# Editing an antibody Fv against the copper chaperone CopZ

The starting design was an antibody Fv, made of a VH and a VL chain, that sat across a helix, strands and neighbouring loops of the bacterial copper chaperone CopZ.

Target sequence: MEKTFTVKGMTCMNCANHVKEALLKVDGVTSAKVDLEQKKATIEADSTVSDKALKDAVSDAGYKAKFGFFK

Starting design: VH: EVQLVESGGGLIQPGGSLRLSCSASEFPSEGTQDTWVRQAPGKGLEWVSIIKQLSVTFYADSVKGRFSISRDDSRNTLYLQMNSLRAEDTAVYYCARSDIRRNGLPGGAAFDIWGQGTMVTVSS VL: QSALTQPPSASGSPGQSVTISCTGTRSDIGGGRFVSWYQQHPGKAPKLIISEDSKRLSGVPARFSGSKSGNRASLTVSGLQTEDEADYYCSSRTDKPNHFVFGTGTKVTVL

The two are predicted to dock like this:
Amino acid sequence: MEKTFTVKGMTCMNCANHVKEALLKVDGVTSAKVDLEQKKATIEADSTVSDKALKDAVSDAGYKAKFGFFK
Amino acid sequence: EVQLVESGGGLIQPGGSLRLSCSASEFPSEGTQDTWVRQAPGKGLEWVSIIKQLSVTFYADSVKGRFSISRDDSRNTLYLQMNSLRAEDTAVYYCARSDIRRNGLPGGAAFDIWGQGTMVTVSS
Amino acid sequence: QSALTQPPSASGSPGQSVTISCTGTRSDIGGGRFVSWYQQHPGKAPKLIISEDSKRLSGVPARFSGSKSGNRASLTVSGLQTEDEADYYCSSRTDKPNHFVFGTGTKVTVL
């Protein structure tokens, strides 16, 4: 599955790379792209990966993920 | 089709070091995950290590601290540096690749492309 | 992490069905994780035949099918043929992130 969400608090490429690395460590995530300018992350993952796991990973890296903008 | 070819196996004494190489016929994509899996003679398969984007790596407990996986994308080559080798490391070492499922290929829990293996023997 | 448990062997005559079990724990299959199956002929590399519990890869004969319930997965080979004589391994992720485990392996013999 592919999932795109907003990541708040990224101010530089090092921030974006920290978020990318954190997402890649989530079990079942196979790839991640982080767009600093648009404040978005896109991941490829199997269907067992929850929004909570993604939120927790981003939070542990020091940032905040928001999923509600895709309705 | 992607082809993987392992090399660098051989006979080594316990405590020694060896570096395995895995040449790929195509560049990895962003979602490519490369792994090493070993098989002792007459035994089953054992997962060794995996590498993802940004050189995010993970290791089986049995090799952690002794083995190091790396990937040189400019040369399409995966490496396994093996240090402090032990007799129980004797095995055929396979490299394997998993691609992103965007194209209908299996996700990161499955390895759909394998090399033919290289033999490592650790013996006095 | 402990290997997934498989029977050491299974056998059948051509045309019969053989079912191979793969039993894990809550640390792997029982935690809702996907199971993959690999076929390995003597002297050859493993070949992925089933992913995501039951999805056959392109080119894998329809006589191969996979299923999963609870902490147990099964591979069934229906209409057994002589070329199906091989070792079969299941695999799964574990509760350690990005860690993998294989089953103990099953030698299938065609009588």

Binding was never measured, and every structure and outcome here was a computed prediction. Numbering runs sequentially along each chain rather than by an antibody scheme, and residues without a VH or VL label belong to the target.

On the helix, VH L54 lay against K20, E21 and L24, with VH V56 and VH F58 alongside. VH K52 and VH Q53 hydrogen-bonded to the target backbone. On the strands, VH E30 formed a salt bridge with K33, VH Q33 rested on T30, and VH I100 covered T30 and E44. At the loops, VL R93 paired with D27 and D46, VL F34 leaned on D46 and T48, and VL N98 hydrogen-bonded to K25 and D27.

A script chose the edits, applying each trial to the best design so far, called the current lead.

## 1. VH position 31

After G to S at position 31 of VH, predicted affinity stayed about level with the starting design. The glycine, in CDR-H1, had only grazed target T30 and S31, and serine added an equally faint touch on E44. VH Q53 lost its packing against S31, and VH I100 against T30, at no evident cost. The starting design remained the current lead.

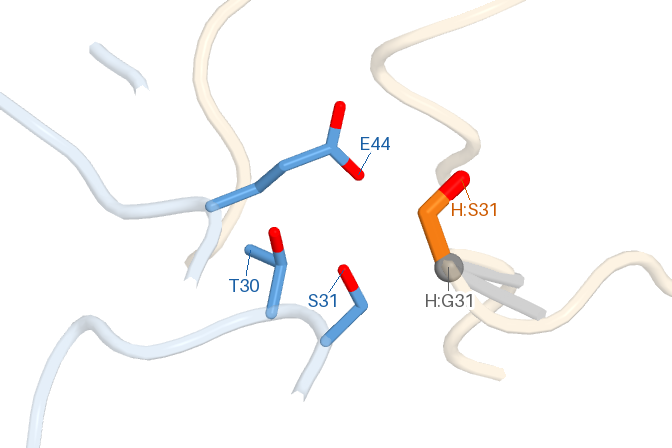
G to S at VH position 31, with the old residue in gray, the new side chain in orange and target T30, S31 and E44 in blue. Only one of the repeated predictions is pictured each time, with dashes for its possible hydrogen bonds; the description keeps to bonds found in a majority of the models.

## 2. VH positions 54 and 108

With L to D at position 54 and G to R at position 108, both in VH, predicted binding went down. The CDR-H2 leucine had covered target K20, E21 and L24, while the CDR-H3 glycine had skimmed T30. The variant could not be placed reliably. Aspartate near E21 might have been repelled, or arginine might have lacked room. Neither edit was kept.

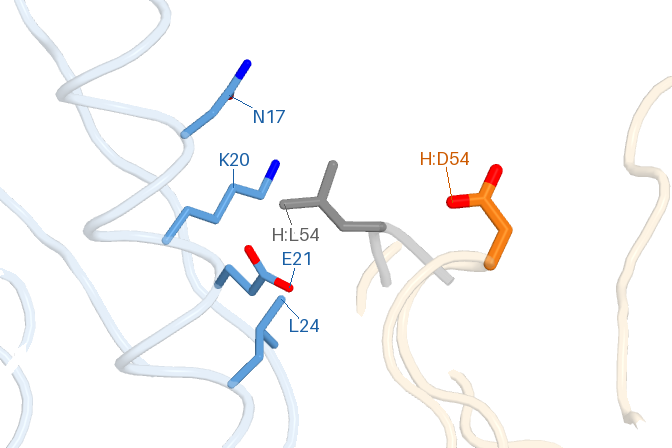
L to D at VH position 54, overlaid on the earlier pose beside target K20, E21 and L24.

## 3. VL positions 34 and 57

The consequence of F to H at position 34 and L to P at position 57, both in VL, was improved predicted binding. In CDR-L1, phenylalanine had rested against target D46 and T48. Histidine kept the T48 contact and hydrogen-bonded to S47, and VL N98 gained a bond to the G28 backbone. A polar ring plausibly suited this polar loop. VL position 57 made no lasting contact before or after, though an indirect effect was possible. Both edits entered the current lead.

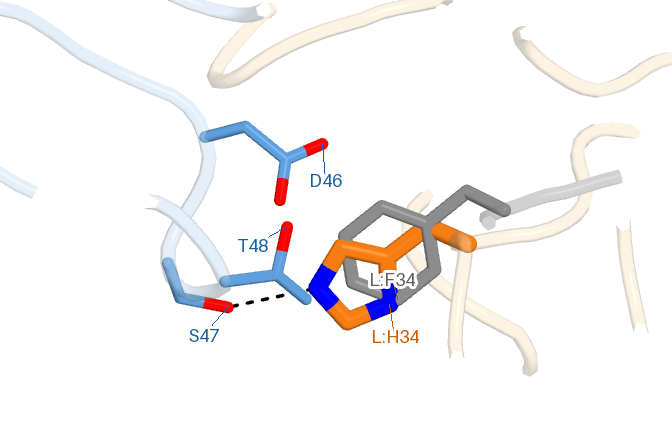
F to H at VL position 34, with target D46, S47 and T48.

## 4. VH positions 54 and 100

After L to Y at position 54 and I to D at position 100, both in VH, the modelled interface was plausibly far less stable. Tyrosine met target N17 and E21, giving up the leucine's contacts with K20 and L24. Aspartate lost the isoleucine's hold on T30 and E44, perhaps because E44 was also acidic. The bond from VL N98 to G28 disappeared too, and the edits were dropped.

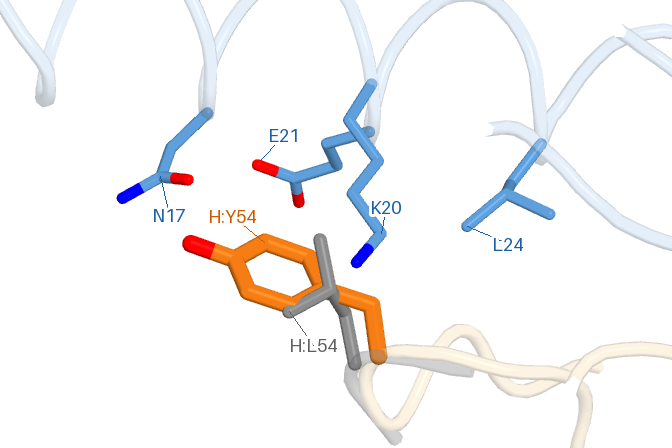
L to Y at VH position 54, with target N17, K20, E21 and L24.

## 5. VH position 33, VL positions 32 and 93

Through Q to E at position 33 of VH, with G to V at position 32 and R to H at position 93 of VL, computed affinity fell steeply. The original residues had, respectively, rested on target T30, brushed T48 and formed salt bridges with D27 and D46. No dependable pose emerged. Histidine, shorter and mostly neutral, probably could not replace those bridges, although any of the edits could have contributed. All were discarded.

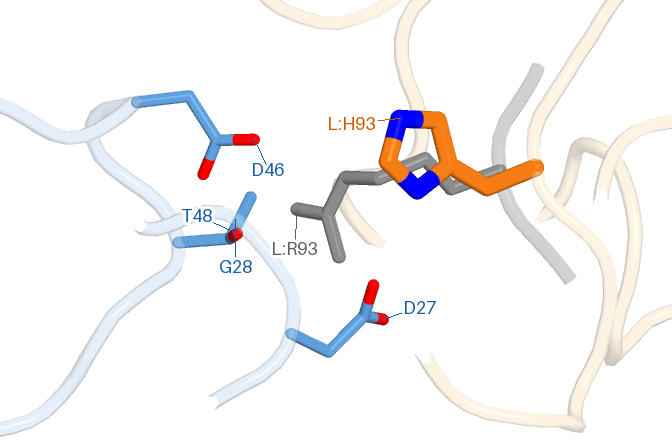
R to H at VL position 93, with target D27, G28, D46 and T48.

## 6. VH positions 31 and 107

G to T at position 31 and G to R at position 107, both in VH, greatly weakened predicted binding. Where the glycines had made only glancing contacts, threonine settled on target S31 and arginine formed a salt bridge with E44. VH I100, however, lost E44. Crowding or a changed loop shape may have outweighed the attractive new contacts. The current lead stood.

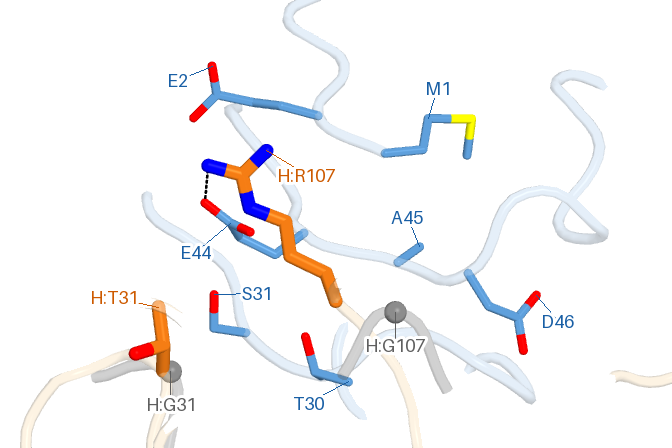
G to R at VH position 107 and G to T at VH position 31, with target T30, S31, E44 and D46.

## 7. VH position 31

After G to P at position 31 of VH, predicted affinity stood far above that of the current lead. Proline sat against target S31, which glycine had hardly reached. Packing also appeared between VH K52 and L24, VH V56 and K25, and VL P97 and D27. Because proline restricts the backbone, it may have held CDR-H1 in a favourable shape, as serine could not. The edit was carried forward.

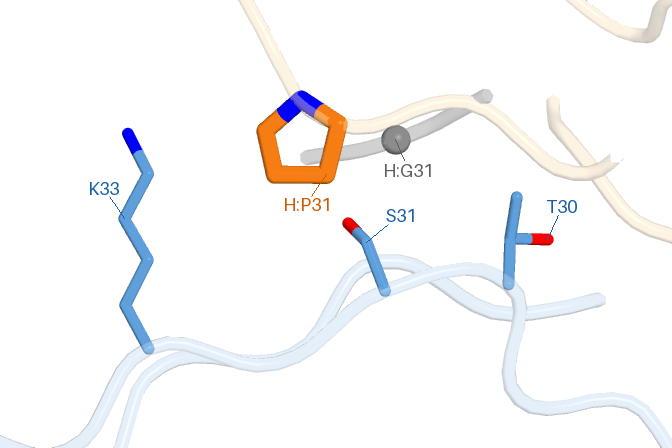
G to P at VH position 31, with target T30, S31 and K33.

## 8. VH positions 54 and 56

With L to V at position 54 and V to T at position 56, both in VH, predicted binding went sharply down. Valine, apparently too short, kept none of the leucine's contacts with target K20, E21 and L24. Threonine retained L24 but let go of K25. VH K52 gained a hydrogen bond to the V26 backbone, while VL N98 lost its bond to G28. The pair was set aside.

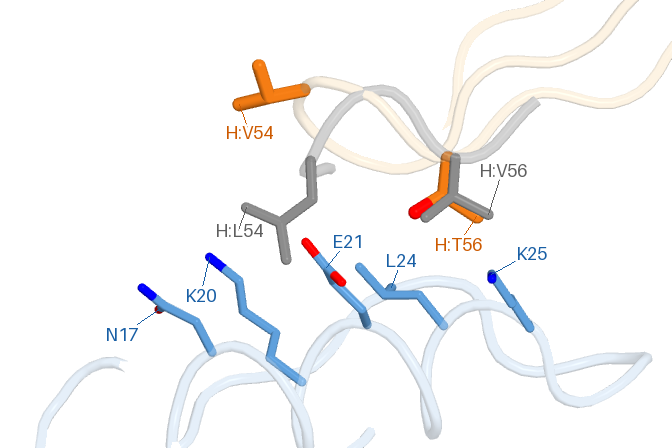
V to T at VH position 56 and L to V at VH position 54, with target K20, E21, L24 and K25.

## 9. VH position 31

The consequence of P to L at position 31 of VH was much worse predicted binding. Leucine lay against target E44 instead of S31, and VH K52 stopped packing against L24, although VH F58 picked up K25. This suggested that proline's compact, rigid shape mattered more than hydrophobicity. Proline stayed.

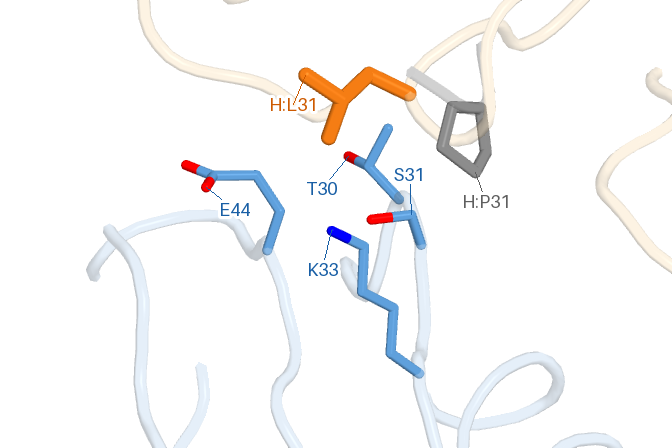
P to L at VH position 31, with target T30, S31, K33 and E44.

## 10. VH position 107, VL position 34

After G to L at position 107 of VH and H to F at position 34 of VL, the modelled interface was plausibly less stable. Leucine found no consistent partner where glycine had skimmed target T30 and D46. In the current lead, VL H34 had hydrogen-bonded to D46. Phenylalanine lay against D46 and T48 but could not supply that bond, which may explain part of the decline. Neither edit was retained.

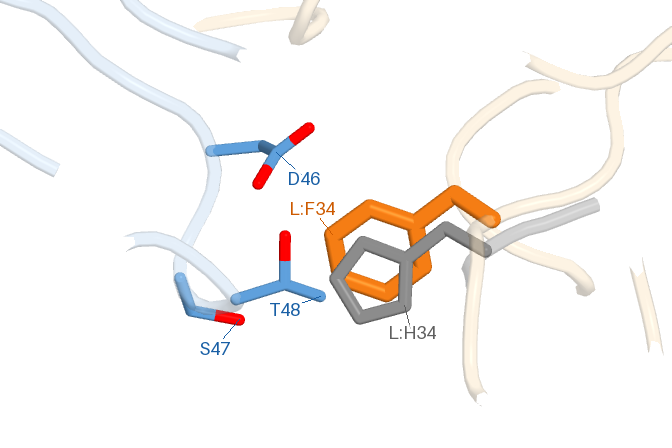
H to F at VL position 34, with target D46, S47 and T48.

## 11. VH positions 100 and 101, VL position 100

Through I to G at position 100 and R to K at position 101 of VH, with F to Y at position 100 of VL, computed affinity rose. Glycine gave up the isoleucine's contact with target E44, but lysine formed salt bridges with E2 and E44, where arginine had held no regular contact. VH G107 gained a backbone-to-backbone hydrogen bond with M1. VL position 100 engaged the target in neither form. Removing the isoleucine may have let CDR-H3 bring a positive charge to the acidic strands, though no edit was isolated. All three joined the current lead.

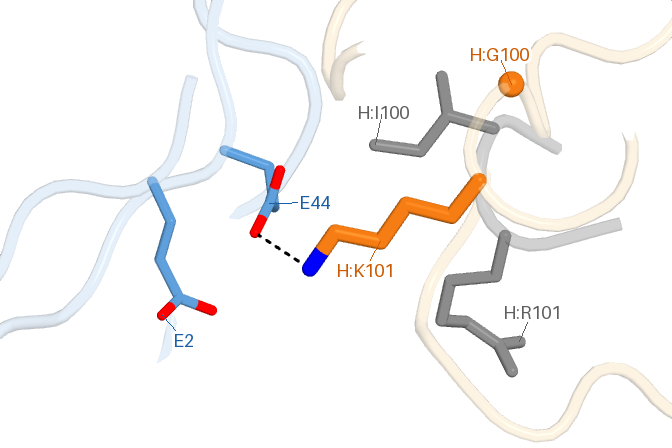
R to K at VH position 101 and I to G at VH position 100, with target E2 and E44.

## 12. VH position 54, VL position 98

L to F at position 54 of VH and N to Y at position 98 of VL severely weakened predicted binding. Leucine had fitted against the helix, and asparagine had hydrogen-bonded to the backbone of target K25, V26 and G28. The variant's placement was uncertain, so poor fit of the aromatic rings was only a guess. Both edits were rejected.

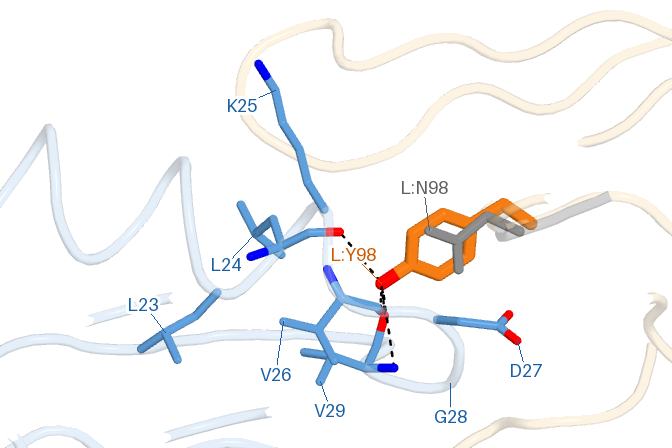
N to Y at VL position 98, with target K25, V26, D27 and G28.

## 13. VH positions 101 and 109, VL position 34

After K to R at position 101 and A to V at position 109 of VH, with H to F at position 34 of VL, predicted affinity was diminished. Arginine kept the salt bridges to target E2 and E44, so these did not require lysine, and VH position 109 still had no regular contact. Phenylalanine lost the histidine's bond to D46 and contact with S47. VL R93 packing against D46 and the VL N98 bond to V26 also went, as did a close approach of like charges between VL E52 and D46. The current lead was unchanged.

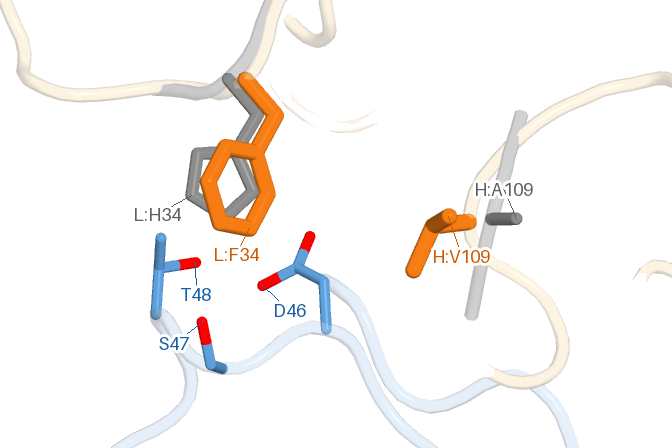
H to F at VL position 34 and A to V at VH position 109, with target D46, S47 and T48.

## 14. VH position 33

With Q to F at position 33 of VH, predicted binding dropped a long way. Glutamine had rested on target T30, whereas phenylalanine found no lasting contact. VH E30 lost K33, VH P31 lost S31 and VH K101 lost E2, suggesting that the ring disturbed the fit across the strands. Glutamine was kept.

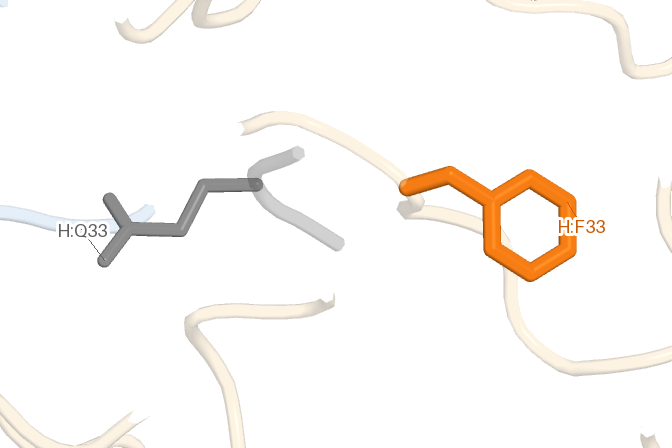
Q to F at VH position 33, with the old binder overlaid on the new pose and no target residue near enough to draw.

## 15. VL position 93

The consequence of R to Y at position 93 of VL was far worse predicted binding. This CDR-L3 arginine had formed salt bridges with target D27 and D46, lain against G28 and hydrogen-bonded to T48. The tyrosine variant gave no trustworthy pose. As a lone edit, it pointed to the value of a long, positive side chain spanning both acidic loops. Arginine stayed.

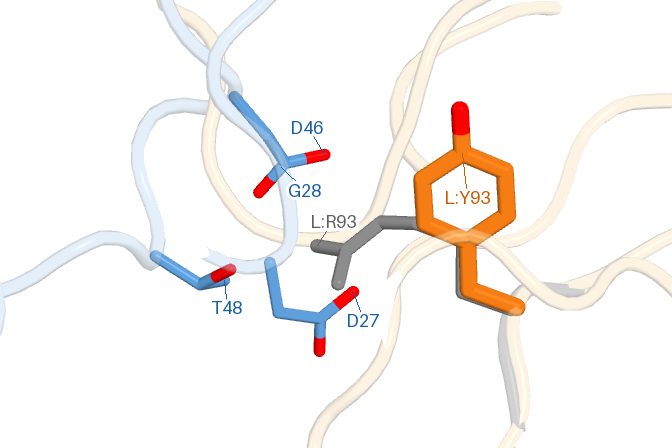
R to Y at VL position 93, overlaid on the earlier pose beside target D27, G28, D46 and T48.

## 16. VH position 54, VL position 94

After L to Y at position 54 of VH and T to K at position 94 of VL, the modelled interface was plausibly much less stable. Leucine had covered target K20, E21 and L24, while threonine had just reached D27. The new contacts could not be established. Losing the leucine's fit was a reasonable suspicion, given trial 4, but lysine could have shared the blame. Neither edit went forward.

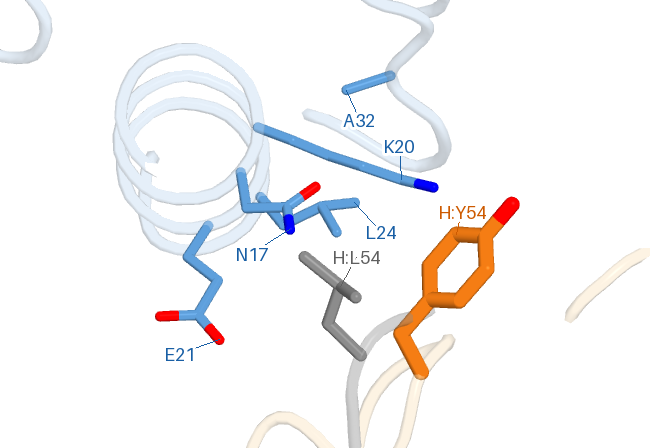
L to Y at VH position 54, with target N17, K20, E21, L24 and A32.

## 17. VH position 31

Through P to W at position 31 of VH, computed affinity fell heavily. Tryptophan kept the contact with target S31 and extended to E44, while VH K101 lost its salt bridge to E44 and VH G107 its bond to M1. New contacts from VH Q53 to K20, VH G107 to E44 and VL H34 to S47 did not compensate. The large ring probably intruded on the CDR-H3 site, and the edit was dropped.

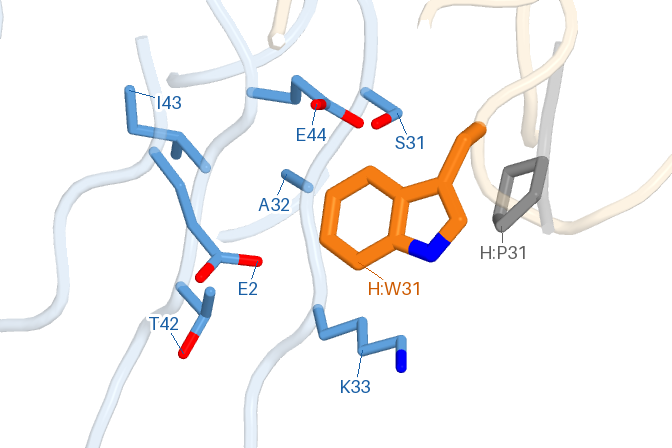
P to W at VH position 31, with target E2, S31, K33 and E44.

## 18. VH positions 53 and 101, VL position 97

Q to F at position 53 and K to D at position 101 of VH, with P to R at position 97 of VL, greatly weakened predicted binding. Glutamine had touched target L24 and S31 and bonded to the A32 backbone, lysine had paired with E2 and E44, and proline had rested on D27. No reliable arrangement was found. Repulsion between aspartate and the glutamates was one possible cause, and all three edits were discarded.

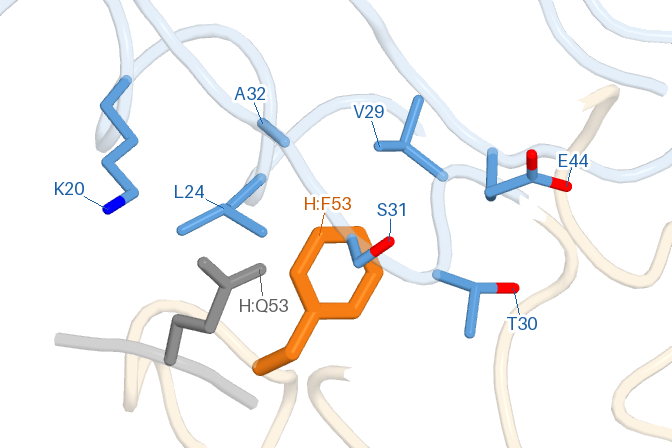
Q to F at VH position 53, overlaid on the earlier pose beside target L24, S31 and A32.

## The resulting design and what CopZ favoured

The best design came from trial 11, with predicted binding far better than at the start. In VH it carried G to P at position 31, I to G at position 100 and R to K at position 101. In VL it carried F to H at position 34, L to P at position 57 and F to Y at position 100.

Final design: VH: EVQLVESGGGLIQPGGSLRLSCSASEFPSEPTQDTWVRQAPGKGLEWVSIIKQLSVTFYADSVKGRFSISRDDSRNTLYLQMNSLRAEDTAVYYCARSDGKRNGLPGGAAFDIWGQGTMVTVSS VL: QSALTQPPSASGSPGQSVTISCTGTRSDIGGGRHVSWYQQHPGKAPKLIISEDSKRPSGVPARFSGSKSGNRASLTVSGLQTEDEADYYCSSRTDKPNHYVFGTGTKVTVL

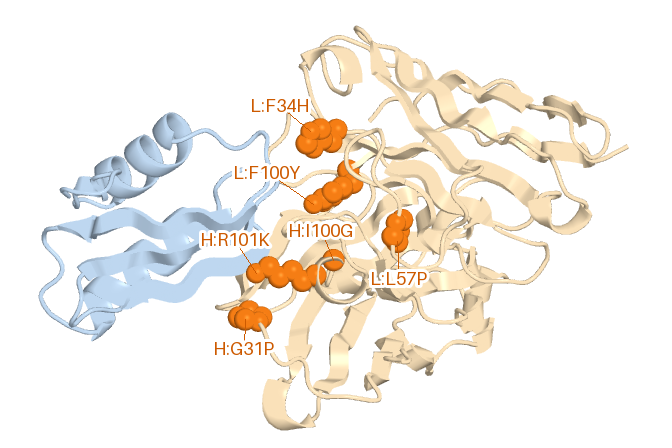
The whole final complex, with the target in pale blue, the binder in pale orange and side chains that differ from the start as orange spheres.

The predictions favoured well-placed positive charges at the target's acidic patches: VL R93 between D27 and D46, and VH K101, alongside VH G100, at E2 and E44. At the D46 to T48 loop they preferred a ring able to hydrogen-bond, VL H34, and at the helix a medium-sized aliphatic side chain, VH L54, although neither position was ever edited alone. On the strands, single edits supported compact, rigid VH P31 and slender, polar VH Q33. The polar side chains of VH K52, VH Q53 and VL N98 held the target backbone, while VH E30 paired with K33.

The predictions disfavoured large side chains at VH position 31, phenylalanine at VH position 33 and loss of the arginine at VL position 93. With less certainty, because the edits came in groups, they also argued against replacing VH L54, enlarging VH G107, or putting acidic residues at VH positions 100 and 101, opposite the target's glutamates.